Side-chain changes in a minibinder against a Tessaracoccus HEPN domain protein

The target was a SAV-6107-like HEPN domain-containing protein from Tessaracoccus.

Target sequence: MATTDPTPRPADRYVHAHRQAEQVALKVISASPRRFRGRHDVWELLGLVAPELGEWASFFGYLSTRVEVAAAGEHAIISAREADDLARDLERFCVDAARRVRRVGERGAS

Starting binder sequence: PTKAERVLKELKDFKILLGYLIRKFEKKVKKGATEEDIADFLKKVKKLIEKTLMRIERILEAP

In silico complex, binder last:
Amino acid sequence: MATTDPTPRPADRYVHAHRQAEQVALKVISASPRRFRGRHDVWELLGLVAPELGEWASFFGYLSTRVEVAAAGEHAIISAREADDLARDLERFCVDAARRVRRVGERGAS
Amino acid sequence: PTKAERVLKELKDFKILLGYLIRKFEKKVKKGATEEDIADFLKKVKKLIEKTLMRIERILEAP
């Protein structure tokens, strides 16, 4: 059997990638000294803390409902292409997020 | 896929997502939904509509 390439469902790969994006967003939020009271989801907070990441925040925030539906068993809502695209988007988001955290640390020292 | 096929997928996805939101709201109504529950549901529906339209517009603007 030459199957060393498991075929997890596109929906599962998608859900996993979104969870990773959420962890990255939490890291950006925790690196900021700004605090917001009340109920805010992660993506709302990301956009408030780092407006330059606002388009990312809107994008991932919109996907939260899709992720919930996919996780609940509606696997067909997520295509293989969409899962691959999200993984690529996650990589780009990680780069932009890391740059933000690094620059905040550098500028705060001045 | 053609622009028409991509738009159709967005509409089919919208239908599934809206159905999910409605089903969750139905459960709250059966338990006695508050005005806050209604406002939260409407906020989520508005956001879903806005994003769906934005995604469709981007498809139509593509070369």

All structures and all gains or losses in binding described here were computed, and none was checked by experiment.

The first mutant combined I16→W and Y20→K in the binder's first helix. In the starting design, which served as the baseline, I16 lay against target I77, while Y20 touched target E68 and V69 and hydrogen-bonded to E68. The mutant underperformed in silico. It could not be placed reliably on the target, so its contacts were unknown. Either the bulk of tryptophan or the loss of the tyrosine ring could have been responsible.

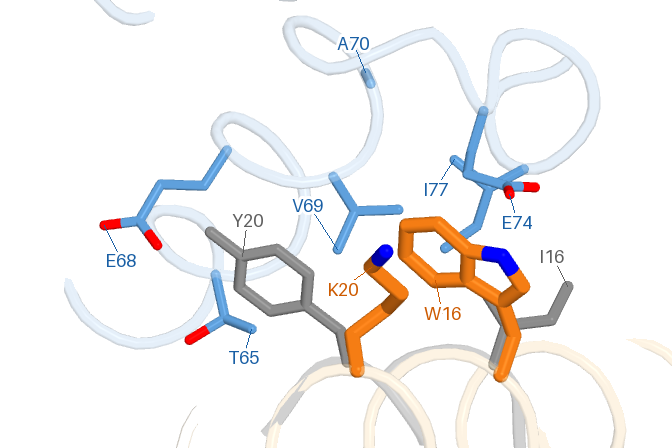
I16→W and Y20→K laid onto the baseline pose near target E68, V69 and I77, with old side chains gray, new ones orange and target residues blue. Only one of the repeated predictions is pictured each time, with dashes for its possible hydrogen bonds; the discussion ignores those that don't recur across predictions.

The second mutant carried L17→Y and Y20→N. Binder L17 had nestled among target T65, R66, V69 and I77, beside the patch covered by Y20. Predicted binding was reduced, and again no dependable binding mode emerged. Tyrosine may have been too large for the leucine's place, or asparagine too small and polar to cover V69.

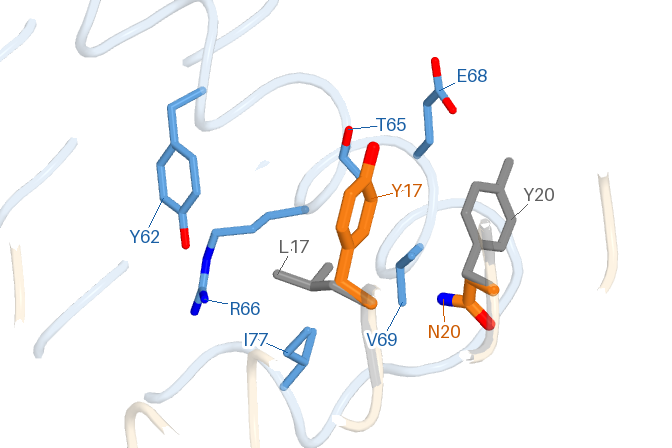
L17→Y and Y20→N superimposed on the baseline pose, with target T65, R66, E68, V69 and I77.

Next, L17→M was tested alone against the same four target residues. It scored about level with the baseline and was not kept. Methionine held on to T65, R66 and I77 but not V69, suggesting that one medium-sized nonpolar side chain could stand in for another here.

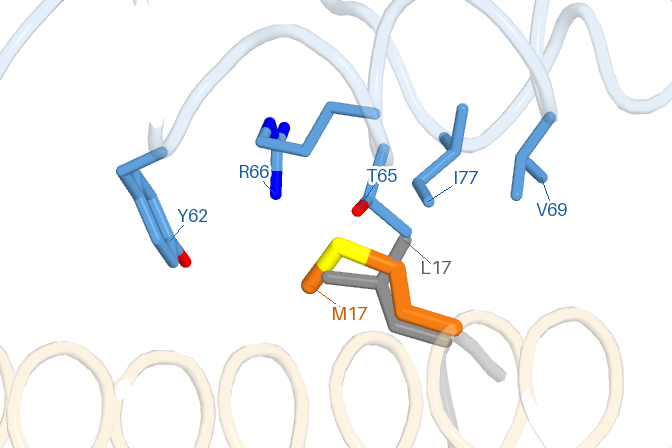
L17→M beside target T65, R66, V69 and I77.

The fourth mutant paired D13→M with Y20→E. Besides Y20's contacts, this involved binder D13, which formed a salt bridge with target R66, touched I77 and sat near the like-charged E82. The calculation disfavored the pair and gave no trustworthy arrangement of the complex. A glutamate at position 20 might have repelled target E68, although the removal of D13's charge could also have mattered.

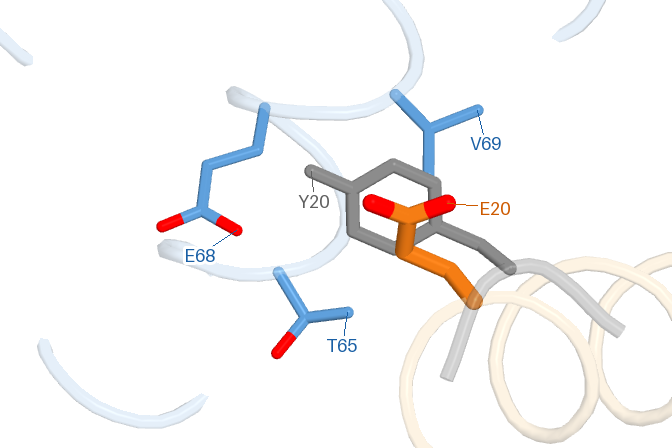
Y20→E with target T65, E68 and V69.

In the fifth mutant, Y20→N was joined by L48→T in the second helix, where the leucine only grazed target Y62. It scored below the baseline, and its position on the target was uncertain. Every mutant lacking Y20 had now fared this way, which implicated the tyrosine, though it was never replaced alone.

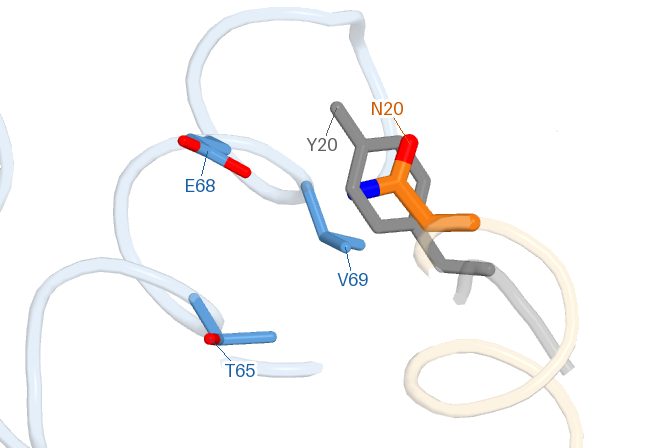
Y20→N near target T65, E68 and V69.

The sixth mutant made the single change K51→F. This lysine, in the binder's second helix, hydrogen-bonded to target S58 and rested against Y62. The mutant was predicted to bind much more tightly and became the baseline. F51 gave up the hydrogen bond but contacted both Y62 and L63. Binder E50 also gained a hydrogen bond to Y62, and binder E36 reached target R39. An aromatic ring probably suited this largely nonpolar surface better than a flexible, charged chain.

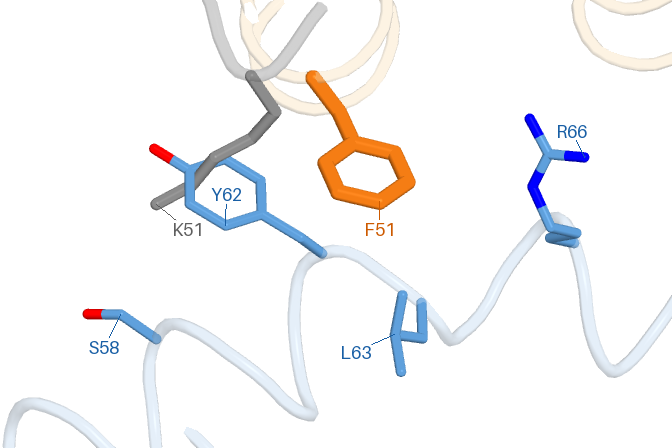
K51→F among target S58, Y62, L63 and R66.

The seventh mutant combined L17→M with K47→M. L17 still occupied its site around target V69, while binder K47 formed a salt bridge with target D41 and touched Y62. The pair outperformed the baseline in silico, and both changes were carried forward. M17 retained all of the leucine's partners, and M47 lay against target G61 and Y62. Since L17→M had been neutral in the starting design, K47→M was the likelier source of the gain, perhaps by covering the surface left open by glycine's lack of a side chain.

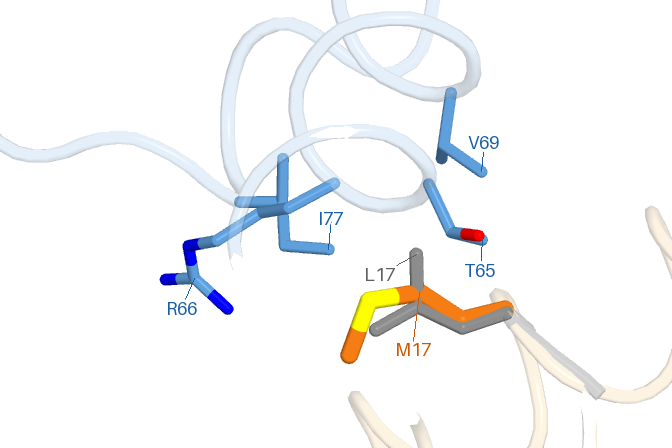
L17→M with target T65, R66, V69 and I77.

The eighth mutant carried E36→D and D37→W. Binder E36 was salt-bridged to R39 in a target loop, whereas D37 had no lasting partner. Predicted binding fell sharply. D36 lost touch with the target, and W37 merely brushed R39. Aspartate has the same charge as glutamate but is one methylene shorter, so it may have lacked the reach. Binder E50, F51 and M54 also lost contacts around target Y62 and L63, although F51 picked up F59.

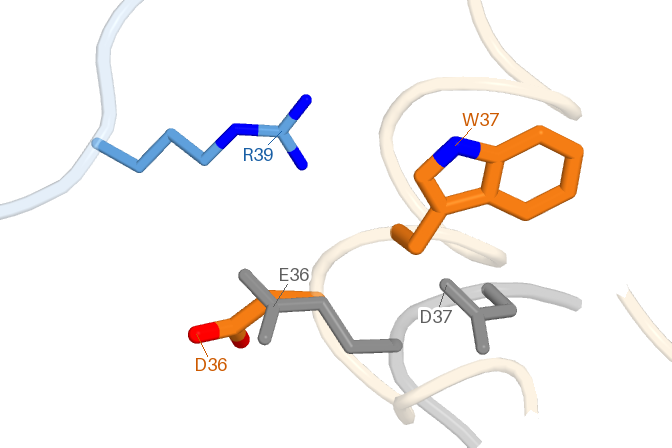
E36→D and D37→W beside target R39.

The ninth mutant brought together F51→Y and A62→E. F51 was then touching target Y62, L63 and R66, while the binder's own A62 lay in a loop with no stable target contact. The calculation favored this mutant, which became the baseline. Y51 stayed against Y62 and L63, and binder E62 remained free of the target. Binder M17 lost T65, and M54 lost Y62. These contacts did not explain the gain, and neither change could be credited alone.

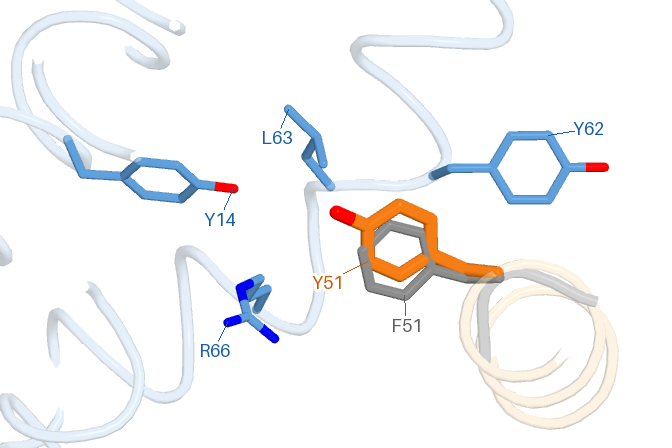
F51→Y with target Y14, Y62, L63 and R66.

The tenth mutant introduced E50→R and Y51→H. Binder E50 leaned on target Y62 and hydrogen-bonded to it, and Y51 spanned Y62 and L63. Predicted binding was essentially unchanged, so the baseline stood. Both new residues touched Y62, but the hydrogen bond and the L63 contact were gone. Restored contacts may have compensated: binder D13 bridged to target R66, M17 met T65, and M54 met Y62.

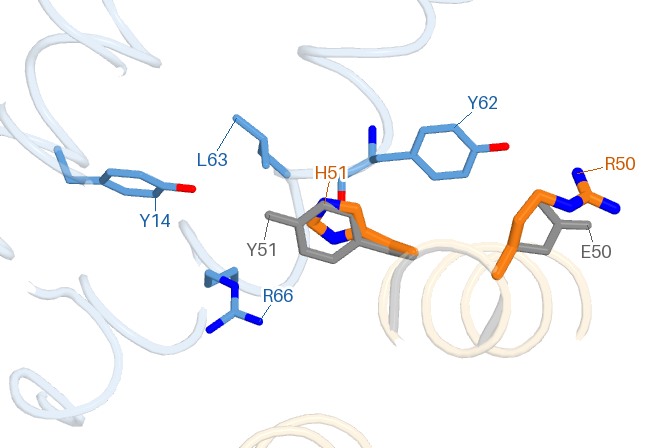
E50→R and Y51→H near target Y62, L63 and R66.

The eleventh mutant had I16→V and E50→L. In the baseline, binder I16 rested on target E74 and E50 engaged Y62. This mutant scored far below the baseline. V16 touched both E74 and I77, but L50 made only slight contact with Y62, and binder Y51 left that ring and met R66. The salt bridges from binder E36 to target R39 and from K43 to D41 also disappeared. A loosened second helix was a plausible cause, though the two changes were not separated.

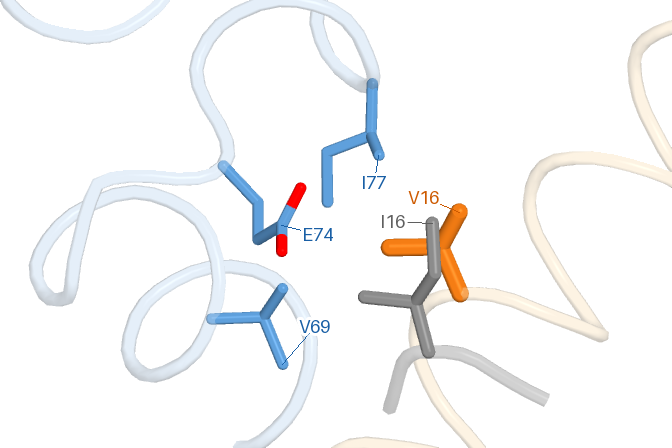
I16→V with target V69, E74 and I77.

The twelfth mutant combined E50→D, again at the contact with target Y62, and R55→E. Binder R55 formed a salt bridge with target E82 despite lying near the positive R66. The mutant was predicted to bind far more weakly. D50 touched Y62 without a hydrogen bond, and E55 found no steady partner. New polar links from binder D13 and Y51 to R66 did not make up the difference, and binder K9 now lay near that like charge. Losing the attraction to E82 may have been costly.

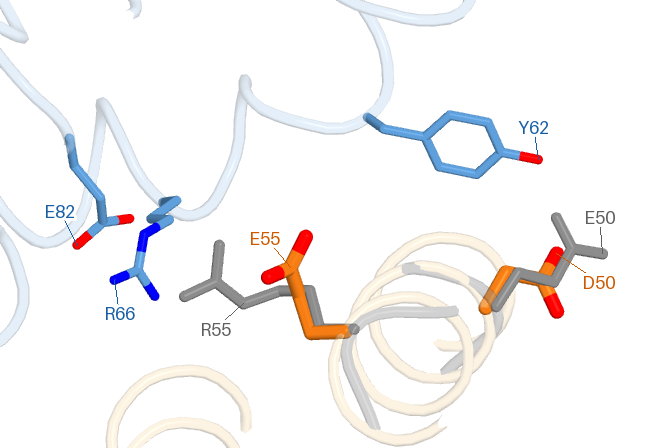
E50→D and R55→E with target Y62, R66 and E82.

The thirteenth mutant replaced two charged residues with amides, through D13→N and R55→Q. Binder D13 lay against target I77, and R55 paired with E82. The calculation strongly disfavored it. N13 kept the I77 contact, but Q55 was disengaged, and binder E10 came close to the like-charged E82. The similar result with glutamate and glutamine at position 55 suggested that the arginine's salt bridge outweighed any repulsion from R66.

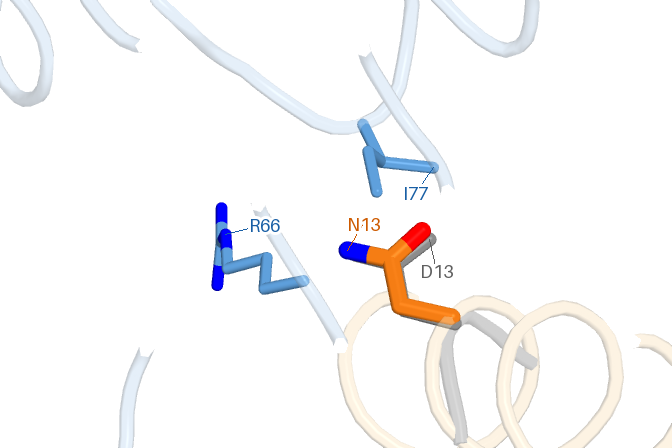
D13→N next to target R66 and I77.

The fourteenth mutant contained only K9→Y, at a binder lysine that lightly contacted target A76 and I77. It underperformed by a wide margin in silico. Y9 just skimmed I77, while binder D13 and M17 both lost that residue and K43 lost its bridge to target D41. New contacts formed from binder D13 to target R66, I16 to I77 and M17 to Y62. The ring seemed to have disturbed the fit of its neighbors, a reminder that a lightly touching residue need not be freely replaceable.

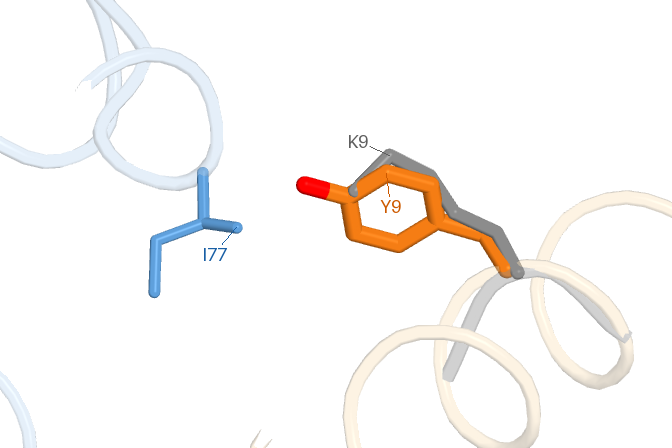
K9→Y near target I77, with the old binder laid onto the new pose.

The fifteenth mutant paired D37→E with M47→H. Binder D37 made glancing contact with target R39, and M47 covered G61 and Y62. Predicted binding was greatly reduced, despite a regained bridge from binder D13 to target R66. E37 had no lasting contact, and H47 left G61 and scarcely reached Y62. The stiffer, more polar histidine probably followed this surface less well than methionine, although D37→E may have contributed.

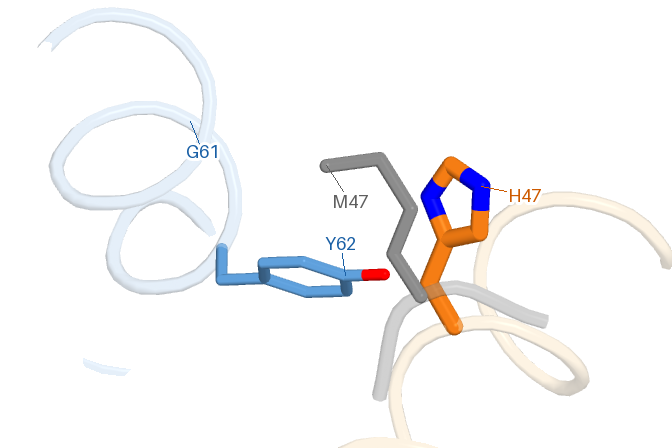
M47→H beside target G61 and Y62.

The sixteenth mutant carried M17→A and E36→H. Binder M17 sat among target R66, V69 and I77, and E36 held its salt bridge to R39. The pair scored well below the baseline, by a large margin. A17 only brushed T65 and V69, as did H36 with R39. Alanine likely left a gap, and histidine offered arginine no negative charge. Added contacts from binder I16, Y20 and Y51 did not offset these losses.

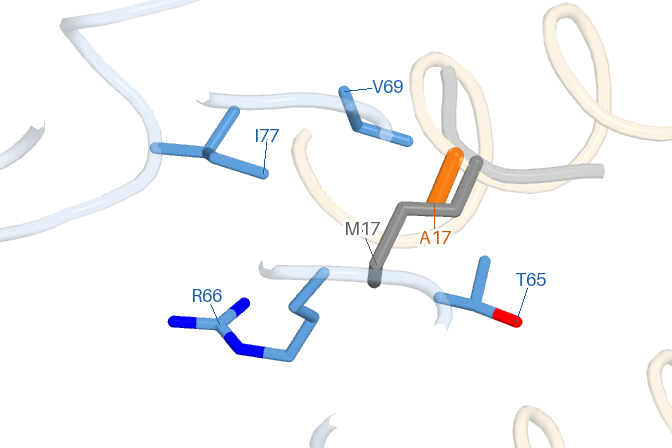
M17→A with target T65, R66, V69 and I77.

The seventeenth mutant altered the same two binder sites, and the same contacts, with M17→F and E36→P. It was predicted to bind much more weakly. F17 kept methionine's partners and added target I78, but the binder shifted, Y20 lost its hydrogen bond to target E68, and P36 made no stable contact. The larger ring may have displaced the first helix, while proline removed the salt bridge and could have strained the second.

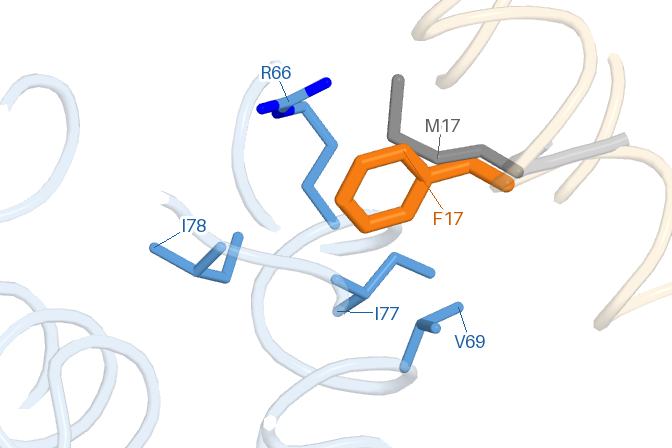
M17→F among target R66, V69, I77 and I78, with the old binder laid onto the new pose.

The best design overall was the ninth mutant, which differed from the start by L17→M, K47→M, K51→Y and A62→E. Its interface was modelled with confidence, and its predicted binding was much stronger than that of the starting design.

Final binder sequence: PTKAERVLKELKDFKIMLGYLIRKFEKKVKKGATEEDIADFLKKVKMLIEYTLMRIERILEEP

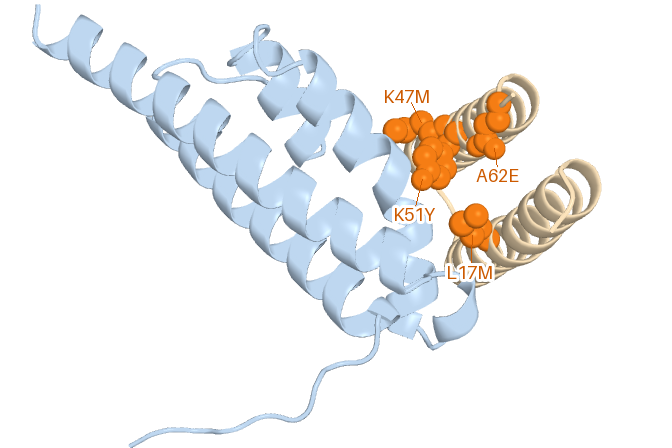
The final complex, with the target pale blue, the binder pale orange and the side chains that differ from the start as orange spheres.

Against this target, the predictions favored nonpolar and aromatic contacts from both binder helices, supported by salt bridges. On the second helix, the clearest preference was for an aromatic residue at position 51, in place of lysine, against target Y62 and L63. Methionine at 47 appeared to suit G61 and Y62. Glutamate at 50 hydrogen-bonded to Y62, though arginine was tolerated there alongside H51. On the first helix, the calculations favored leucine or methionine at 17, near target V69 and I77, and tyrosine at 20, against E68 and V69. The best design also paired binder E36 with target R39 and R55 with E82, along with K24 with E68 and K43 with D41 and E44, although positions 24 and 43 were never varied.

The predictions argued against tyrosine at binder position 9. With less certainty, because these changes came in pairs, they also argued against replacing Y20, putting alanine or an aromatic ring at 17, histidine at 47, or leucine or aspartate at 50, shortening or neutralizing E36, and removing the positive charge at 55.